User: I have a 67-residue minibinder aimed at the hydrogenase maturation factor HypA from Chloroflexota.

Target: MDGGTLKLMHEHALTQTLLELALKNAEGKRIVAVNLLLGEFSDERPEAIQFHWENISKGTQAEGAQLLFRPAQAEMKCLDCEAVFHPKDEEAECPNCKGYRVKLLSGDDVRLESIDVE

Starting binder: RIEIDADPSPNEVTLRFRVDGEEVEVVARRLPDDGAIVLSARPPPDPAAARFMGRLLRLAYRALRRQ

Predicted complex (target, then binder):
């Protein structure tokens, strides 16, 4: 595994990973749209991903593809009662035990949901 | 008016927001065993303050991750 720092190249490295995955799934077809799930706890900005995508997709089957971002709900696990839940907007309370100690299981990243090909 | 008072350390970030005179506090802490991030909050003093808990949790999580 490359030991380089993801913080310094975080947005570029993320975009490269998404592009590689999209191209793999397209199996050589031209990509016209890329549907991305943006986790509600992610600190990624859609405009930064779009900028890097436009630069690195040149010369590939993804050049000119439209990036579409959809929000994705976070999934949490309560550390007091073990319940797994999707937090409601603006609430941090476990719905089962009303505790406020939770671990984030998902929803802190950007994921490829699907691609539209020609 | 929202004011943020942060108290960061290598493995913990505490954020306190003052909204309309009410203070809301959240903590993001990195666990020593596996580096997983745990989010916790004090019970909010009223429903209006509670509306910012999700935003505060996201800010605390992001602040800790950047360290």

How does it sit on the target?

Reply: It has no reliably predicted position, so its contacts cannot be assigned. Every structure and binding verdict here is computed rather than measured. Mutations are all in the binder, and each variant is compared with the baseline, the best design so far.

User: Would Ala50 to Gly with Phe52 to Tyr, both in the helix, be a step backward?

Reply: No, the prediction is more like standing still. Placement remains uncertain, and neither mutation is kept.

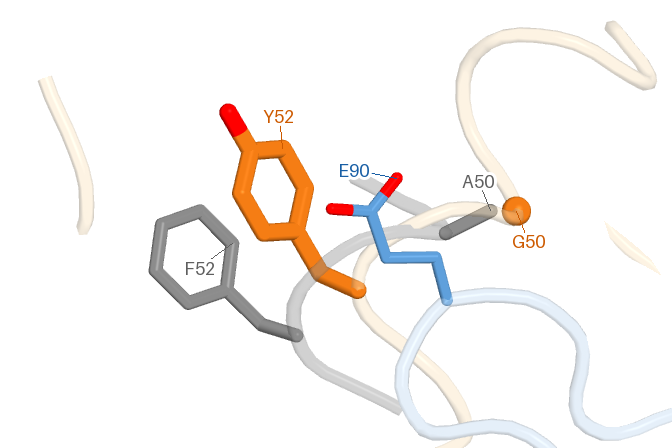
Ala50 to Gly and Phe52 to Tyr near target Glu90, with old side chains gray, new ones orange and target residues blue. Only one of the repeated predictions is pictured each time, with dashes for its possible hydrogen bonds; only those that persist from model to model count as bonds in the text.

User: Is binding lower or higher after Ala50 to Val alone?

Reply: Neither; it is modelled as essentially the same. The branched side chain does not settle the docking, and alanine stays.

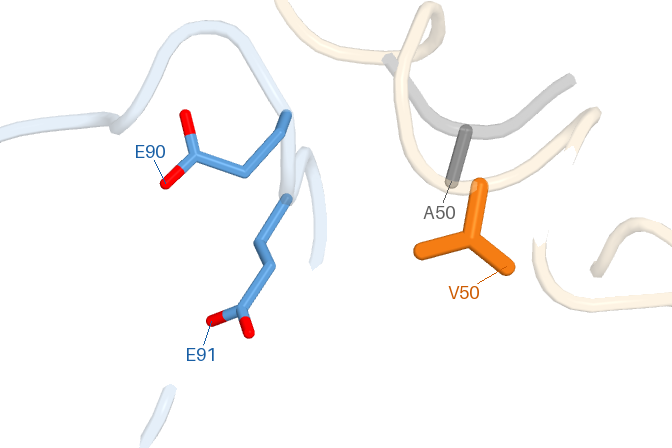
Ala50 to Val, with target Glu90 and Glu91.

User: How does Leu39 to Lys, in the fourth strand, look for binding?

Reply: Poor; predicted binding deteriorates, so leucine stays. The site may need a nonpolar side chain, though there is no dependable pose to check.

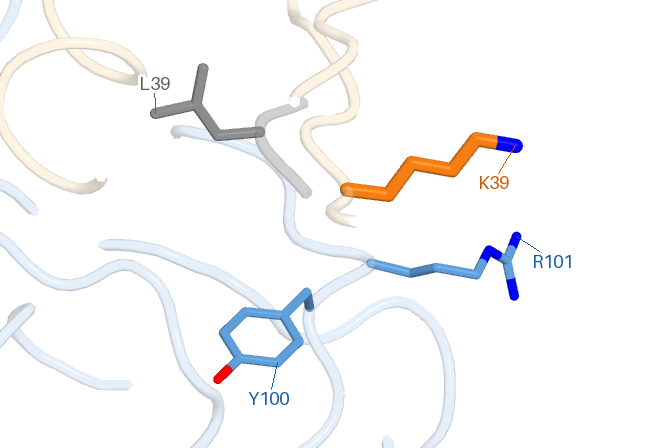
Leu39 to Lys near target Tyr100 and Arg101, with the old binder overlaid on the new pose.

User: Does Ala36 to Leu, on that strand, make it bind less or more avidly?

Reply: Less avidly, by prediction, and it is dropped. With docking unresolved, no contacts explain the loss.

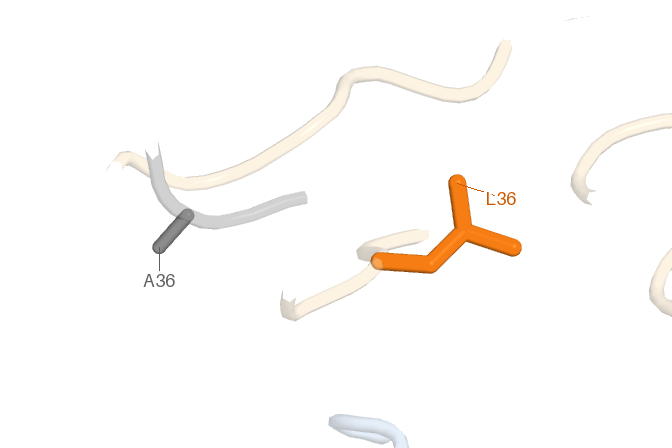
Ala36 to Leu, with the old binder overlaid on the new pose and no target residue close enough to draw.

User: Would Leu39 to Arg be a step backward?

Reply: Yes, computed binding worsens, and leucine stays. Placement is still unclear, but arginine and lysine together suggest that positive charge is unwelcome here.

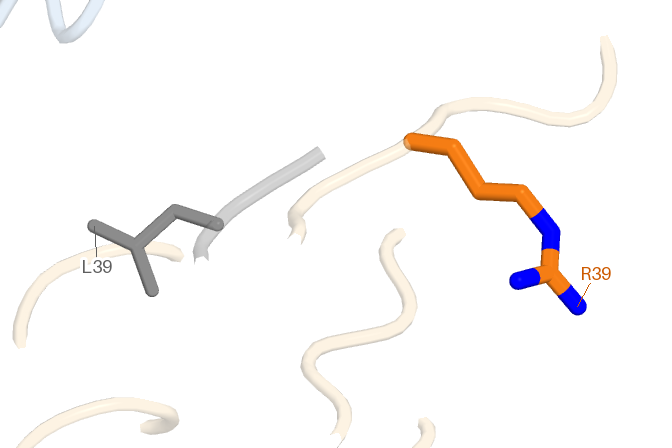
Leu39 to Arg, with the old binder overlaid on the new pose and no target residue in range.

User: Is binding lower or higher after Asp34 to Tyr, in a loop?

Reply: Essentially the same in the prediction. Trading an acid for a ring gives no trustworthy pose, and the baseline stands.

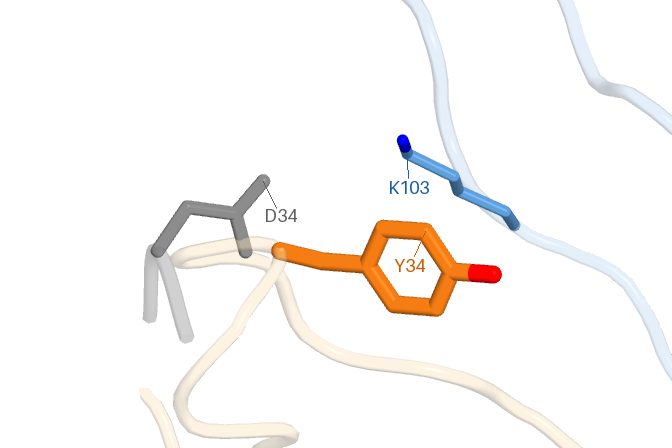
Asp34 to Tyr near target Lys103, with the old binder overlaid on the new pose.

User: How does Leu39 to Ile look?

Reply: Unremarkable, with predicted binding unchanged and docking still uncertain. Isoleucine is probably tolerated because it matches leucine's size and greasiness, but it is not adopted.

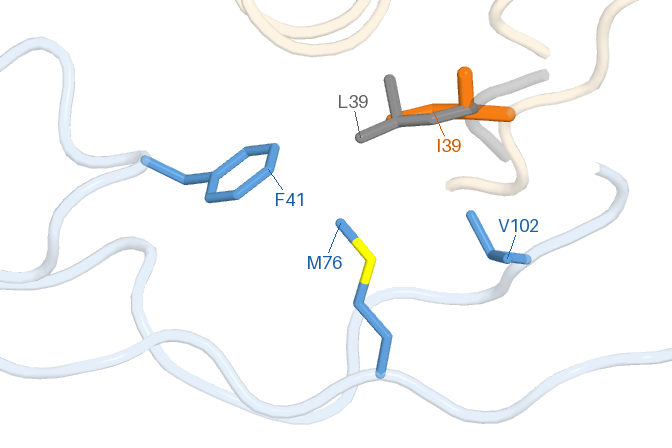
Leu39 to Ile, with target Phe41, Met76 and Val102.

User: Does the variant with Arg58 to Ile, in the helix, bind less or more avidly?

Reply: About equally, as modelled. Removing the charge leaves the binder without a clear position, and arginine stays.

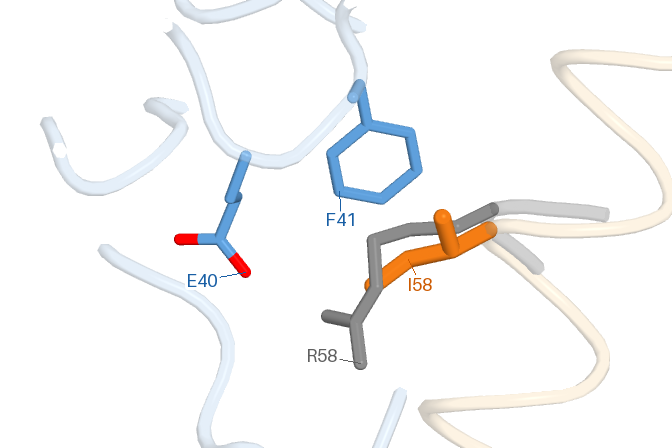
Arg58 to Ile, with target Glu40 and Phe41.

User: Would Ala50 to Tyr with Arg58 to Ala be a step backward?

Reply: Yes, predicted binding worsens, and both are discarded. There are no reliable contacts to consult, and neither mutation can be singled out.

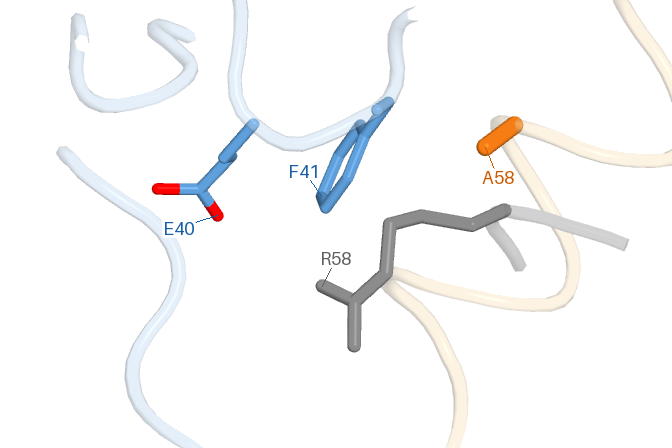
Arg58 to Ala, with target Glu40 and Phe41.

User: Is binding lower or higher after Arg62 to Asn, further along the helix?

Reply: Far higher in the prediction, and this becomes the baseline. The binder now has a well-defined pose, with Asn62 hydrogen bonding to the backbone of target Phe41 and resting against target Asp43. A short amide probably fits against this loop where the long arginine cannot, despite the nearby negative charge.

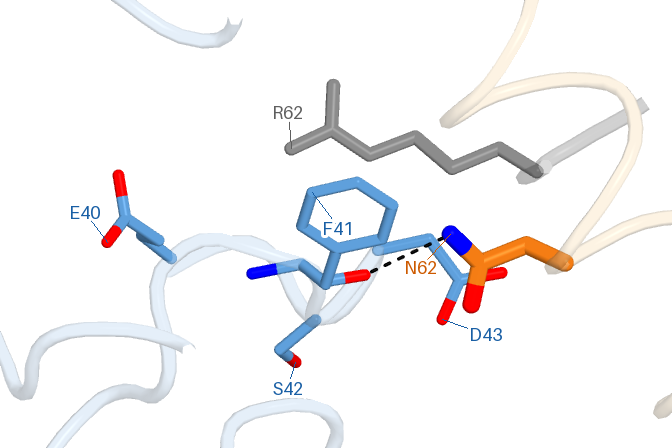
Arg62 to Asn, with target Glu40, Phe41, Ser42 and Asp43.

User: How does Ile37 to Val with Arg58 to Lys look?

Reply: In the baseline, strand residue Ile37 only grazes target Val102, Lys103 and Leu104. Arg58 hydrogen bonds to the backbone of target Glu40, lies against target Phe41 and forms a salt bridge with target Glu90. The outlook is poor: predicted binding deteriorates, and the pair is dropped.

Val37 makes the same faint contacts. Lys58 keeps the packing and salt bridge but loses the hydrogen bond, while binder Pro44 leaves target Tyr100. Lysine may be a poor stand-in for arginine's broad hydrogen-bonding tip, though either mutation could be responsible.

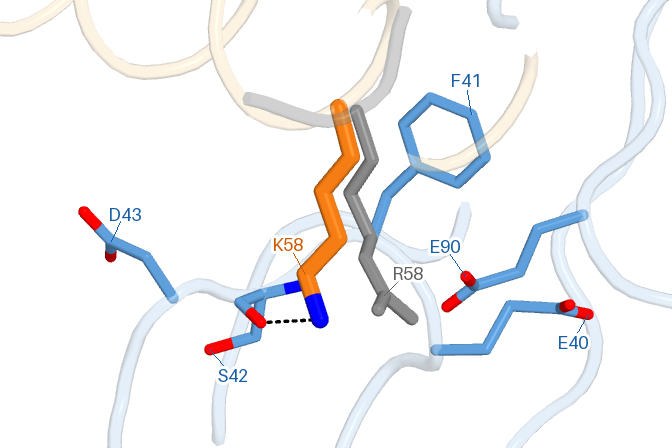
Arg58 to Lys, with target Glu40, Phe41 and Glu90.

User: Does Gly54 to Leu make it bind less or more avidly?

Reply: Gly54, in the helix, scarcely reaches target Glu90. The variant is predicted to bind far more avidly and becomes the baseline. Leu54 nestles against target Phe41, Pro87 and Glu90, and its backbone hydrogen bonds to that of Glu90. It likely fills space that glycine leaves empty, burying nonpolar surface.

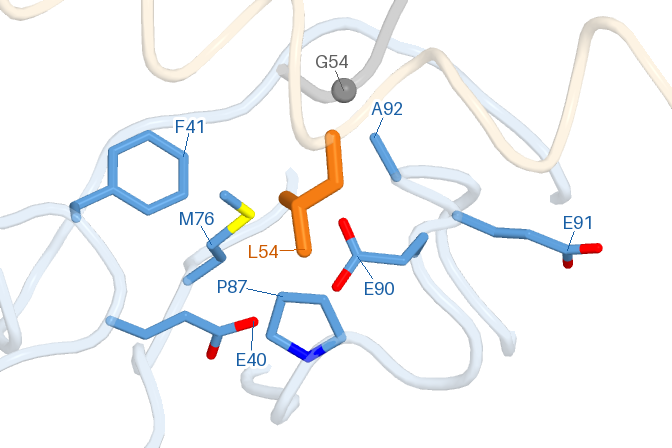
Gly54 to Leu, with target Phe41, Pro87, Glu90 and their neighbours.

User: Would Leu39 to Phe be a step backward?

Reply: Leu39 now sits against target Phe41 and Val102, pairing backbones with the latter. Yes, modelled binding worsens, and leucine stays.

Phe39 keeps those contacts, but its surroundings shift. Binder Ile37 gains a backbone hydrogen bond to target Leu104, and binder Val38 and Met53 meet target Lys103 and Tyr100, respectively. Meanwhile, binder Ser40 leaves target Arg101, and target Tyr100 loses its backbone bond to binder Ala41 and its packing with binder Pro44. The bulkier ring may tilt the strand, tightening one end at the other's expense.

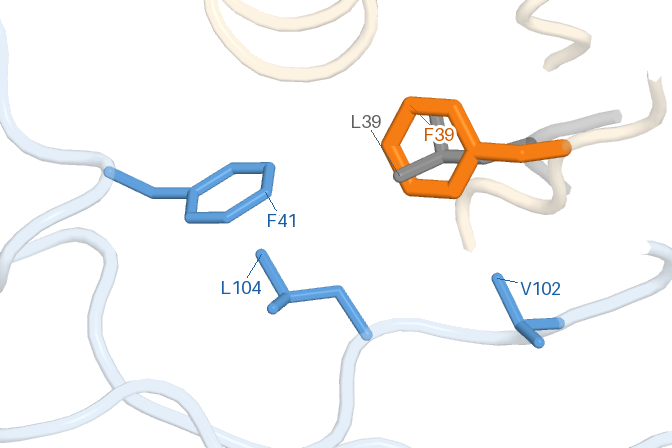
Leu39 to Phe, with target Phe41, Val102 and Leu104.

User: Is binding lower or higher after Ala41 to Val with Pro44 to Arg?

Reply: Ala41, in the strand, and Pro44, in the following loop, both touch target Tyr100, with Ala41 also pairing with its backbone. Predicted binding is higher, and both mutations join the baseline.

Val41 retains alanine's contacts. Arg44 trades the tyrosine for a salt bridge with target Glu93, and lies along target Lys98, hydrogen bonding to its backbone. Binder Pro45 and Met53 now meet target Tyr100, while binder Pro43 leaves it. The new polar links plausibly help, but neither mutation is tested alone.

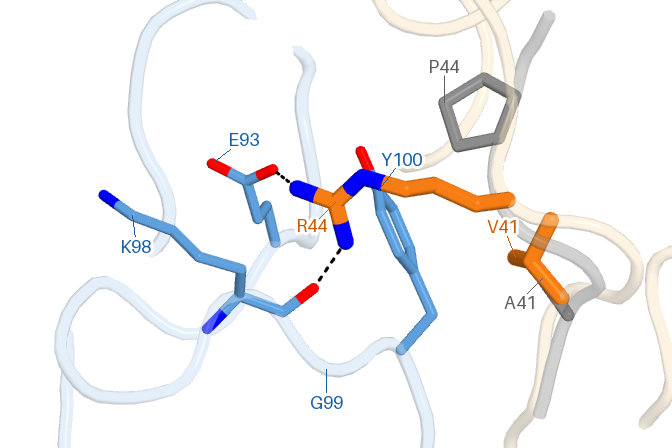
Pro44 to Arg and Ala41 to Val near target Glu93, Lys98 and Tyr100, with the old binder overlaid on the new pose.

User: How does Ala36 to Asn look?

Reply: Ala36 just brushes target Lys103. The result is unremarkable, with computed binding unchanged, so alanine stays. Asn36 makes equally little contact, probably because it lies at the rim. Elsewhere, binder Arg66 approaches the like-charged target Lys7.

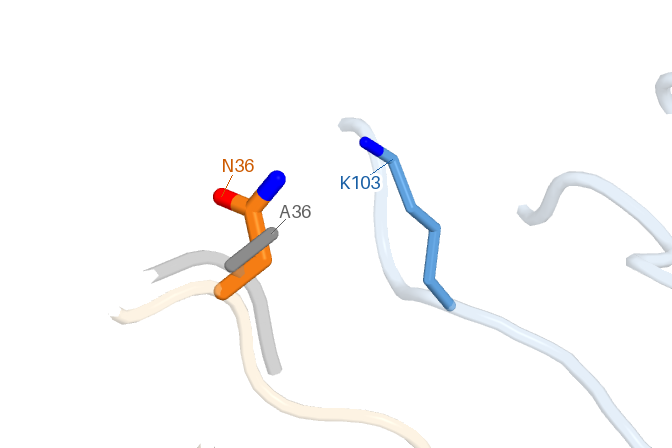
Ala36 to Asn, with target Lys103.

User: Does the Ile37 to Glu variant bind less or more avidly?

Reply: Ile37 only skims target Lys103. The variant is predicted to bind far less avidly and is rejected. The binder no longer docks in a dependable way, which that faint contact does not explain. Isoleucine may support the binder's own fold, where a buried charge would be costly.

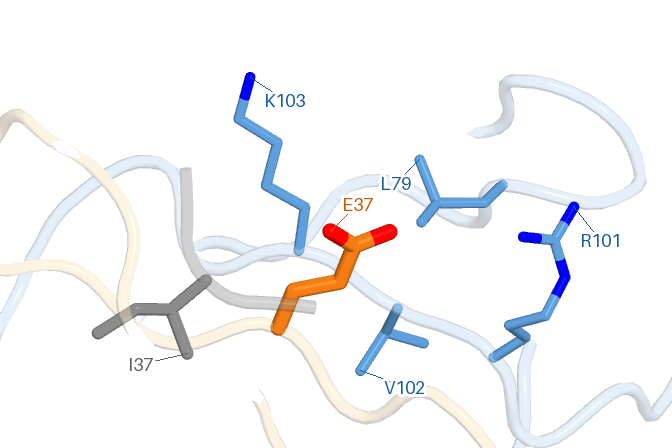
Ile37 to Glu near target Leu79, Arg101, Val102 and Lys103, with the variant overlaid on the earlier pose.

User: Would Ala50 to Ile with Arg58 to Gln be a step backward?

Reply: Ala50 touches target Glu91, while Arg58 bonds to the backbone of target Glu40 and leans on target Phe41. Yes, predicted binding worsens, and neither is kept.

Both replacements preserve those contacts, and binder Leu57 reaches target Phe41. However, binder Val41 loses its backbone bond to target Tyr100, and binder Leu54 parts from target Glu91. The pair may nudge the binder out of its best fit, with each mutation's share unknown.

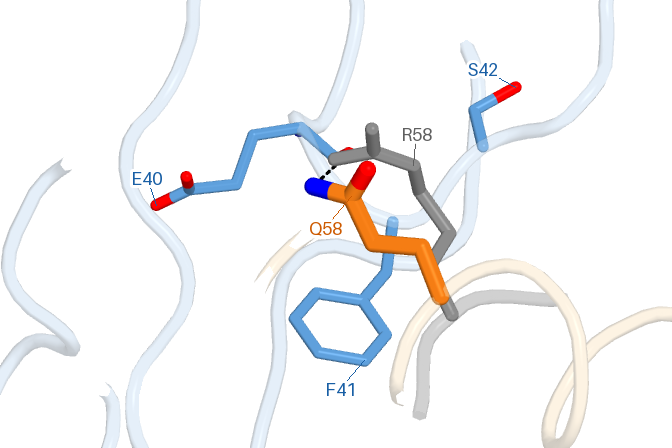
Arg58 to Gln, with target Glu40, Phe41 and Ser42.

User: Is binding lower or higher after Ala36 to Gln?

Reply: Ala36 has only its glancing contact with target Lys103. Predicted binding is essentially the same, and the baseline stands. Gln36 hydrogen bonds to that lysine, while binder Arg44 loses its packing against target Lys98. An exposed hydrogen bond probably earns little because water competes for it.

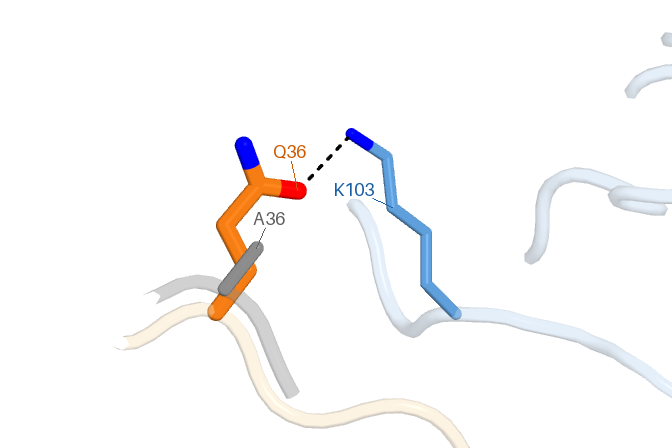
Ala36 to Gln, with target Lys103.

User: Which design is best overall?

Reply: The one carrying Arg62 to Asn, Gly54 to Leu, Ala41 to Val and Pro44 to Arg. It has a confidently modelled interface and is predicted to bind far better than the start.

Its sequence: RIEIDADPSPNEVTLRFRVDGEEVEVVARRLPDDGAIVLSVRPRPDPAAARFMLRLLRLAYNALRRQ

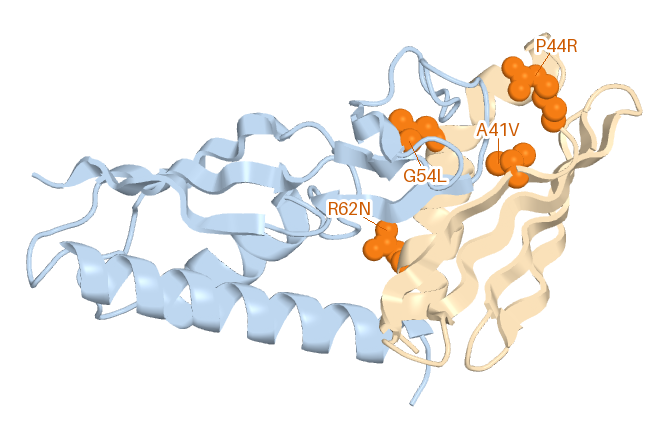
The whole final complex, with the target pale blue, the binder pale orange and side chains that differ from the start as orange spheres.

User: What does this target want from a binder?

Reply: The predictions favor a strand that pairs backbones with target Val102 and Tyr100, using a medium aliphatic side chain at binder position 39 and a small nonpolar one at 41. They also favor covering target Phe41 with binder Leu39, Leu54, Arg58 and Tyr61. The clearest single gains come from nonpolar bulk at 54 and a short amide at 62.

Around that patch, the favored design meets acids with arginines: binder Arg44 with target Glu93, binder Arg55 with target Glu90, binder Arg65 with target Asp43 and Asp108, and binder Arg66 with target Asp43 and Glu44.

In the binder, the predictions discourage positive charge or phenylalanine at 39, leucine at 36 and especially glutamate at 37, although that position hardly meets the target. They lean toward keeping Arg58, with less certainty, since its replacements lose ground only alongside other mutations.